Researcher: What surface of the target does the binder cover?

Modeller: A mostly loop-built patch on 5-formyltetrahydrofolate cyclo-ligase from Arboricoccus pini, mixing hydrophobic side chains, acidic ones and exposed backbone. Structures and outcomes here are all computed, with nothing measured in an assay.

Researcher: The target sequence is MASRQAAQHLVEALADFLPATVAVFHALPEEIDAGPLIACLRARSCNIALPRQIRPGEALALHLTEPDTELRPGPFGVHEPLPDAAAAHPKIIIVPLLGYDFKGNRLGYGAGFYDRTLAHWRKVEPNLKAIGYGYALQWMDQLPVGAADETLDGVCTEQGFTWIR

The starting binder, a 90-residue minibinder, is MKFIFYVSKLDVDELFELWAKQLEKFGISKDDLSLIEEPESGDNMILILEINKPVKRKNLIARMLKGLASYIMKQNGDDDEVTVEIEEDE

The predicted pose of the binder on its target:
Amino acid sequence: MASRQAAQHLVEALADFLPATVAVFHALPEEIDAGPLIACLRARSCNIALPRQIRPGEALALHLTEPDTELRPGPFGVHEPLPDAAAAHPKIIIVPLLGYDFKGNRLGYGAGFYDRTLAHWRKVEPNLKAIGYGYALQWMDQLPVGAADETLDGVCTEQGFTWIR
Amino acid sequence: MKFIFYVSKLDVDELFELWAKQLEKFGISKDDLSLIEEPESGDNMILILEINKPVKRKNLIARMLKGLASYIMKQNGDDDEVTVEIEEDE
Repeated sequence: MASRQAAQHLVEALADFLPATVAVFHALPEEIDAGPLIACLRARSCNIALPRQIRPGEALALHLTEPDTELRPGPFGVHEPLPDAAAAHPKIIIVPLLGYDFKGNRLGYGAGFYDRTLAHWRKVEPNLKAIGYGYALQWMDQLPVGAADETLDGVCTEQGFTWIR
Repeated sequence: MKFIFYVSKLDVDELFELWAKQLEKFGISKDDLSLIEEPESGDNMILILEINKPVKRKNLIARMLKGLASYIMKQNGDDDEVTVEIEEDE
């Protein structure tokens, strides 16, 4: 399965940085399933955070979760932790992709949530690793110059992991 | 199959070239594509992209094409969200 292969590639590439608090995502149906990754990270004693939308125009809140943590539907159909769930301080943020290149540019969802989230956490955690996670088919050899405000540090798909730089 | 996008403030020829390049990875050539532009008010328009062959993973394709349109619009100062509708032949 593509999602199991991607998860294995990611944990192998990040072995020297684990265990850590890792922010992951709850995948939309068309996105690569992050469930296998969450399982692999927990098996390596990582704390898992999931995002919650606060409001348009703001960075995502990141909350610690356990396997039995209650989630509820969020504004875009993505299940989210409850607002009172414990806040997380991640060292690694796994970013869902719509598209990516090997210069670290990415095509995100238009609302800019991950750009704002990465900008915030890079100020707070200078060694933050932002890792794009998706299918290899989402590779784009020519993203237009410009508006991806925050670049990725690495990209992981079912075909492997690539550090950007 | 048809993908219907509600967009503004973008160069349609530029967008179509980006869409075509990405669709090659799904086995869809430029010859399989047709594009209809329907102007609305101001800078707004409707783009209808027709793919003249069976399409796998339509929802992933729709989101990627929508994302490319949003990316170009943002570069032109338009932060509006692009919407996409899928119209199947059956």

How do they meet?

Modeller: The binder's first helix lies along target residues Leu137 to Asp141. Its second runs from the target's Leu28 and Glu30, past Leu107 and Met140, to Pro144 and Val145.

Researcher: If we change the binder's tyrosine 71 to lysine, do we lose affinity?

Modeller: No, we are predicted to gain it, and this mutant becomes the working design. Tyr71, in the second helix, rests against the target's Leu107 and Pro144 and hydrogen-bonds to the Pro144 backbone. Lysine gives up that bond, keeps the packing and forms a salt bridge with the target's Asp149. Binder residues Leu18, Met64 and Leu68 also gain contacts, so the benefit may lie partly in overall fit.

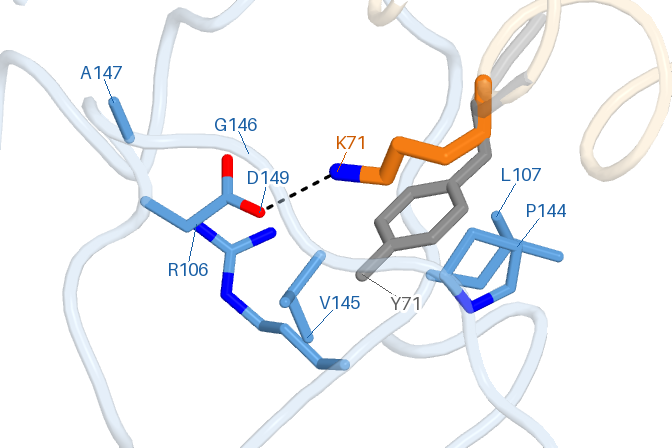
Tyrosine 71 to lysine, with the old side chain gray, the new one orange, and target residues including Leu107, Pro144 and Asp149 blue. Each close-up shows one of several predicted models, with close polar atoms joined by dashes; only those that persist from model to model count as bonds in the text.

Researcher: Is pairing glutamine 22 to tyrosine with lysine 25 to leucine a downgrade?

Modeller: Yes, a large predicted downgrade. In the first helix, Gln22 touches the target's Met140 and Lys25 its Trp139. The mutant cannot be placed confidently on the target, so there are no new contacts to read, and neither replacement can be blamed alone.

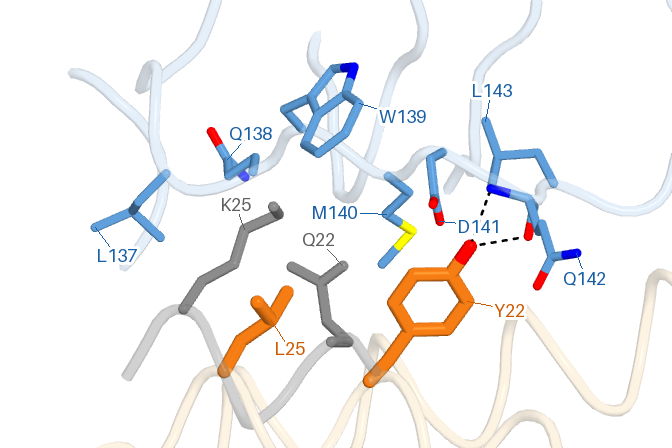
Glutamine 22 to tyrosine and lysine 25 to leucine, near the target's Trp139 and Met140.

Researcher: Is leucine 18 to glutamate an upgrade?

Modeller: No, a predicted downgrade. Leu18, in the first helix, leans on the target's Gln142, and with glutamate the binding geometry becomes uncertain. A negative charge near the target's Asp141 may be unwelcome.

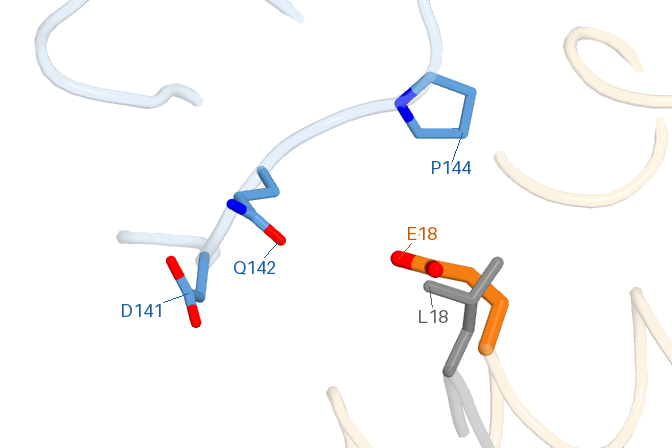
Leucine 18 to glutamate, beside the target's Asp141, Gln142 and Pro144.

Researcher: Might leucine 68 to phenylalanine bind more poorly?

Modeller: Yes, poorer binding is expected. Leu68, in the second helix, nestles among the target's Leu107, Met140 and Pro144. The mutant has no reliable placement, perhaps because a rigid ring is too bulky for that hydrophobic space.

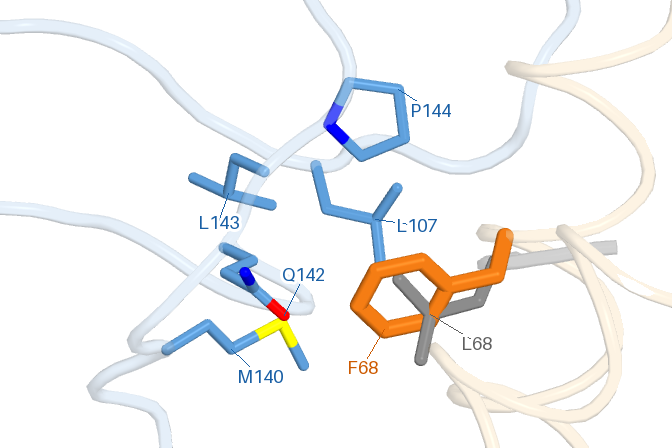
Leucine 68 to phenylalanine, among the target's Leu107, Met140 and Pro144.

Researcher: Is glutamine 22 to tyrosine, together with glutamine 75 to asparagine, bad news for binding?

Modeller: Neither good nor bad, by the prediction, so the working design stands. Tyr22 keeps the contact with the target's Met140 and adds a hydrogen bond to the Gln142 backbone. Asn75, in the second helix, holds the target's Val145 backbone as glutamine does. Elsewhere, binder Lys21 gains a hydrogen bond, while it, Leu18 and Leu68 lose some packing. Tyrosine being tolerated here casts suspicion on Leu25 in the earlier pair.

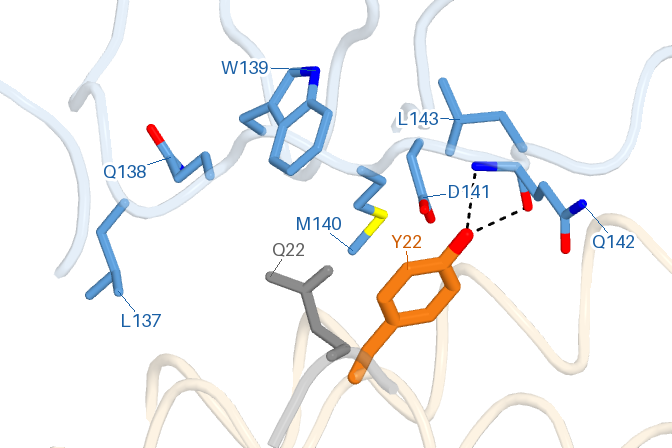
Glutamine 22 to tyrosine, near the target's Met140 and Gln142.

Researcher: Does lysine 71 to histidine cost us affinity?

Modeller: No, predicted affinity is kept, and Lys71 stays. Histidine still meets the target's Leu107 and Pro144, trading the Asp149 salt bridge for contact with Val145 and a hydrogen bond to the Pro144 backbone. The salt bridge therefore seems dispensable. Both residues may simply fit better than tyrosine.

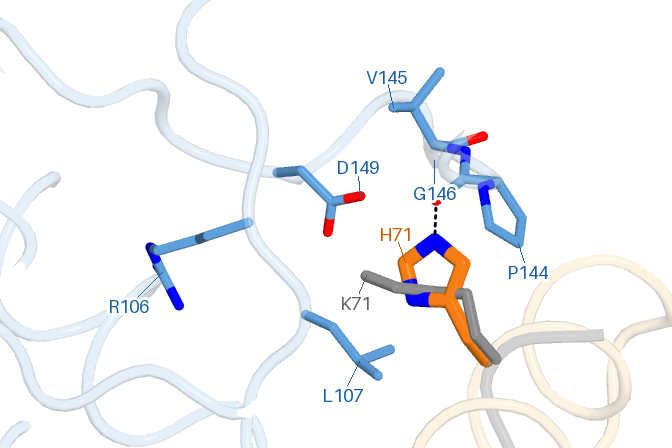
Lysine 71 to histidine, with the target's Pro144, Val145 and Asp149.

Researcher: Should methionine 64 to phenylalanine count as a downgrade?

Modeller: Yes, the prediction makes it one. Met64, in the second helix, touches the target's Gln138 and Met140. Phenylalanine keeps Met140 but exchanges Gln138 for Leu98. That looks like a reasonable hydrophobic contact, so the contacts alone don't explain the loss.

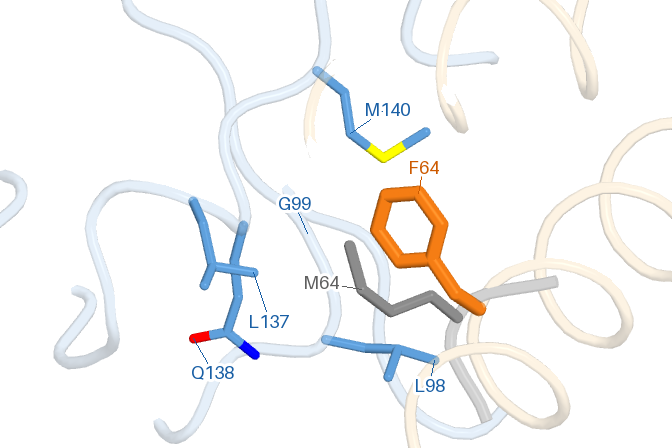
Methionine 64 to phenylalanine, among the target's Leu98, Gln138 and Met140.

Researcher: Does lysine 74 to histidine improve the design?

Modeller: No, it is more of a sidegrade in the model, and we keep lysine. Lys74, in the second helix, only grazes the target's Gly110, and histidine makes no lasting contact, so there seems little to lose.

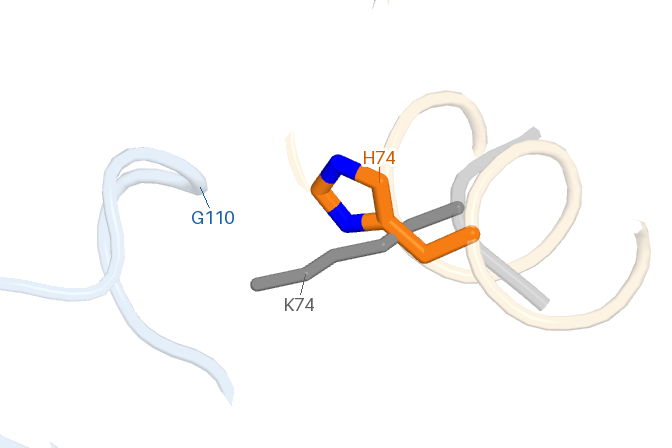
Lysine 74 to histidine, near the target's Gly110.

Researcher: Would glutamine 22 to methionine plus lysine 25 to isoleucine bind more poorly?

Modeller: Yes, far poorer binding is expected. In place of the original contacts with the target's Met140 and Trp139, no dependable arrangement emerges. Both damaging pairs put a hydrophobic residue at binder position 25, which suggests a need for polarity there, though neither isolates it.

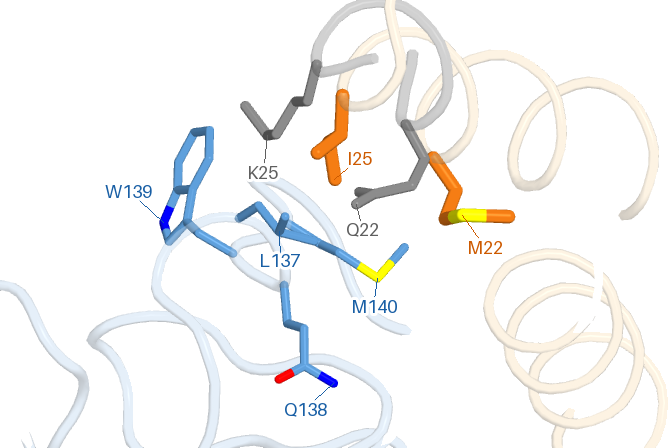
Lysine 25 to isoleucine and glutamine 22 to methionine, along the target's Leu137 to Met140.

Researcher: Is leucine 18 to proline bad news?

Modeller: It is predicted to be neither good nor bad, and Leu18 remains. Proline just brushes the target's Gln142, while binder Gln75 gains contact with Pro144 and Lys21 loses its packing against Asp141. Leucine's contact appears expendable, which fits charge being the trouble with glutamate.

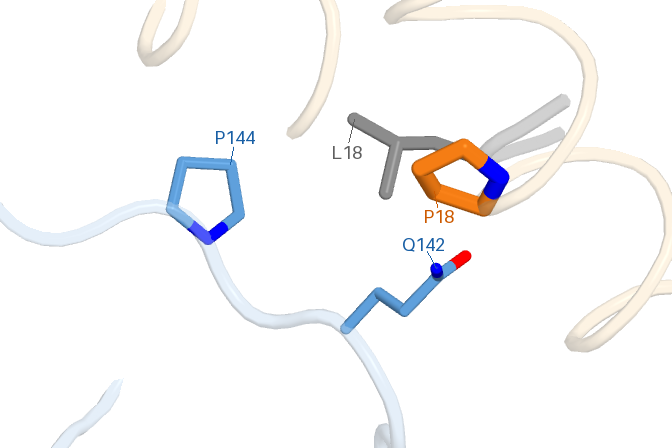
Leucine 18 to proline, beside the target's Gln142 and Pro144.

Researcher: With glycine 67 to leucine, do we lose affinity?

Modeller: Yes, predicted affinity falls sharply. Gly67, in the second helix, lightly touches the target's Leu98 and Leu107. With leucine, the model finds no convincing complex. Having no side chain probably lets the helix sit close, and leucine would wedge it away.

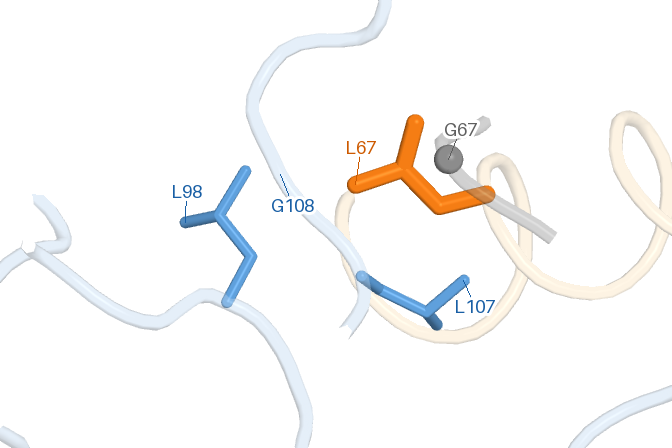
Glycine 67 to leucine, facing the target's Leu98, Leu107 and Gly108.

Researcher: Is lysine 25 to asparagine a step down?

Modeller: No, a large predicted upgrade, and it becomes the working design. Where lysine lies against the target's Trp139, asparagine hydrogen-bonds to the backbone of Leu137 and Trp139 and nestles against Leu137. A short amide suits exposed backbone, offering bonds that leucine and isoleucine side chains cannot. Farther off, binder Lys58 and Asn59 gain hydrogen bonds to the target's Glu30, while Arg63 loses its salt bridge and packing there.

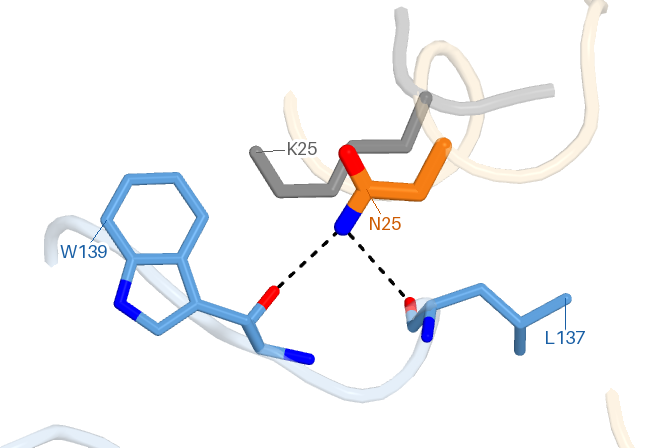
Lysine 25 to asparagine, beside the target's Leu137 and Trp139.

Researcher: On this new background, is leucine 68 to phenylalanine an upgrade?

Modeller: No, again a predicted downgrade. This time the ring is placed, touching the target's Leu107, Met140 and Pro144 just as leucine does, but binder Ile72 loses contact with Pro144. The extra bulk may nudge the helix outward.

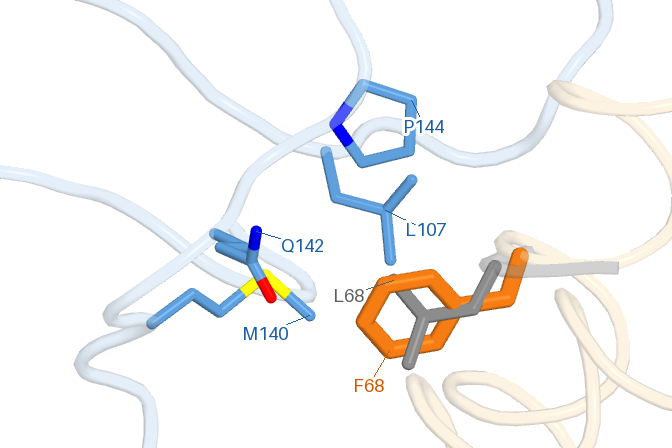
Leucine 68 to phenylalanine, with the target's Leu107, Met140, Gln142 and Pro144.

Researcher: Might phenylalanine 26 to tyrosine with asparagine 59 to leucine weaken binding?

Modeller: No, it should bind better according to the model, and both replacements join the working design. Tyr26, in the first helix, keeps phenylalanine's contact with the target's Leu137. Leu59, in the second, loses asparagine's side-chain hydrogen bond to the target's Glu30 but retains the backbone bond and the packing. Binder Arg57 also loses touch with the target's Tyr135. These contacts don't account for the gain, and neither replacement can be credited alone.

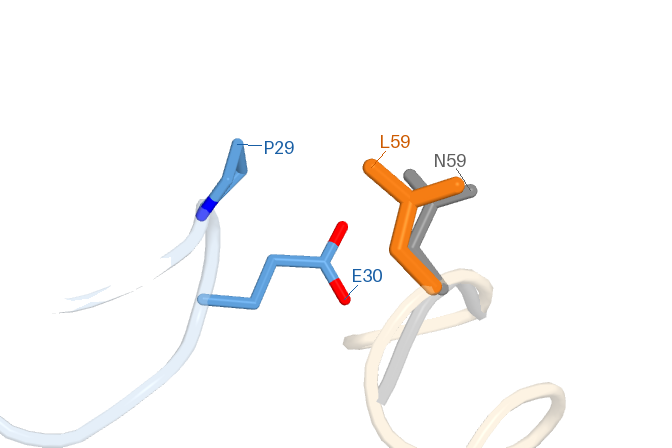
Asparagine 59 to leucine, beside the target's Pro29 and Glu30.

Researcher: Is lysine 66 to glycine bad news for the binder?

Modeller: Neither good nor bad in predicted binding, so lysine stays. Neither residue makes steady contact with the target from this second-helix position, which probably explains the indifference.

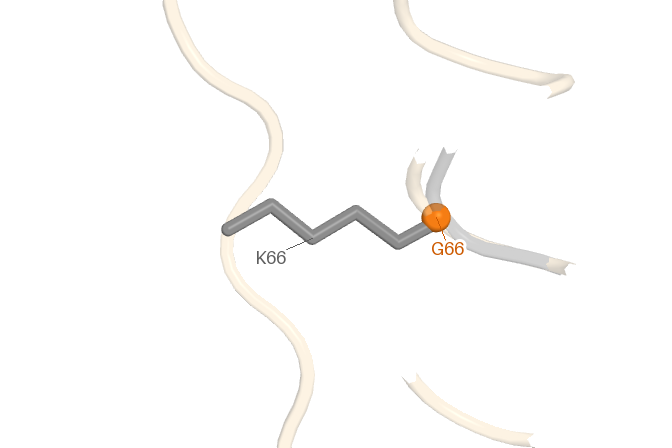
Lysine 66 to glycine, with no target residue close enough to be drawn.

Researcher: If we change lysine 58 to arginine, does affinity drop?

Modeller: No, computed affinity holds, and the working design is unchanged. This second-helix residue hydrogen-bonds to the target's Glu30 through its own backbone, which arginine does equally well.

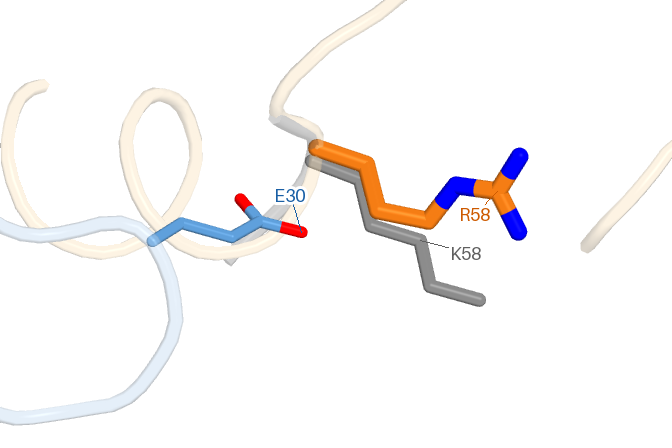
Lysine 58 to arginine, near the target's Glu30.

Researcher: Which design comes out best?

Modeller: The one carrying tyrosine 71 to lysine, lysine 25 to asparagine, phenylalanine 26 to tyrosine and asparagine 59 to leucine. It is predicted to bind far better than the start, with a confidently modelled interface. Its sequence is MKFIFYVSKLDVDELFELWAKQLENYGISKDDLSLIEEPESGDNMILILEINKPVKRKLLIARMLKGLASKIMKQNGDDDEVTVEIEEDE

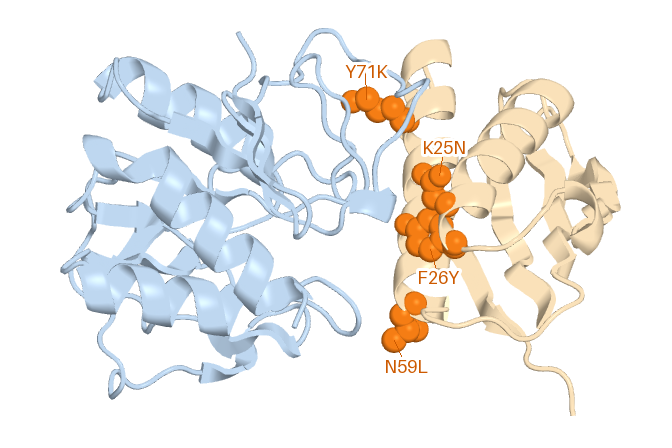
The final complex, with the target pale blue, the binder pale orange and side chains that differ from the start as orange spheres.

Researcher: What does this target want from a binder?

Modeller: In the first helix, the predictions favor asparagine at 25, bonding to the target's Leu137 and Trp139 backbone, with an aromatic residue at 26 against Leu137 and Lys21 paired with Asp141. In the second, they favor glycine at 67, methionine at 64 and leucine at 68 over the target's hydrophobic patch around Leu107 and Met140, and lysine or histidine at 71 beside Pro144. The backbone of binder residues 58 to 60 holds the target's Glu30, with Leu59 favored in company with Tyr26, and an amide at 75 reaches the Val145 backbone. Positions 58, 66 and 74 tolerate the replacements tried. The predictions argue against leucine at 67, phenylalanine at 64 or 68, glutamate at 18 and, less certainly, hydrophobic side chains at 25.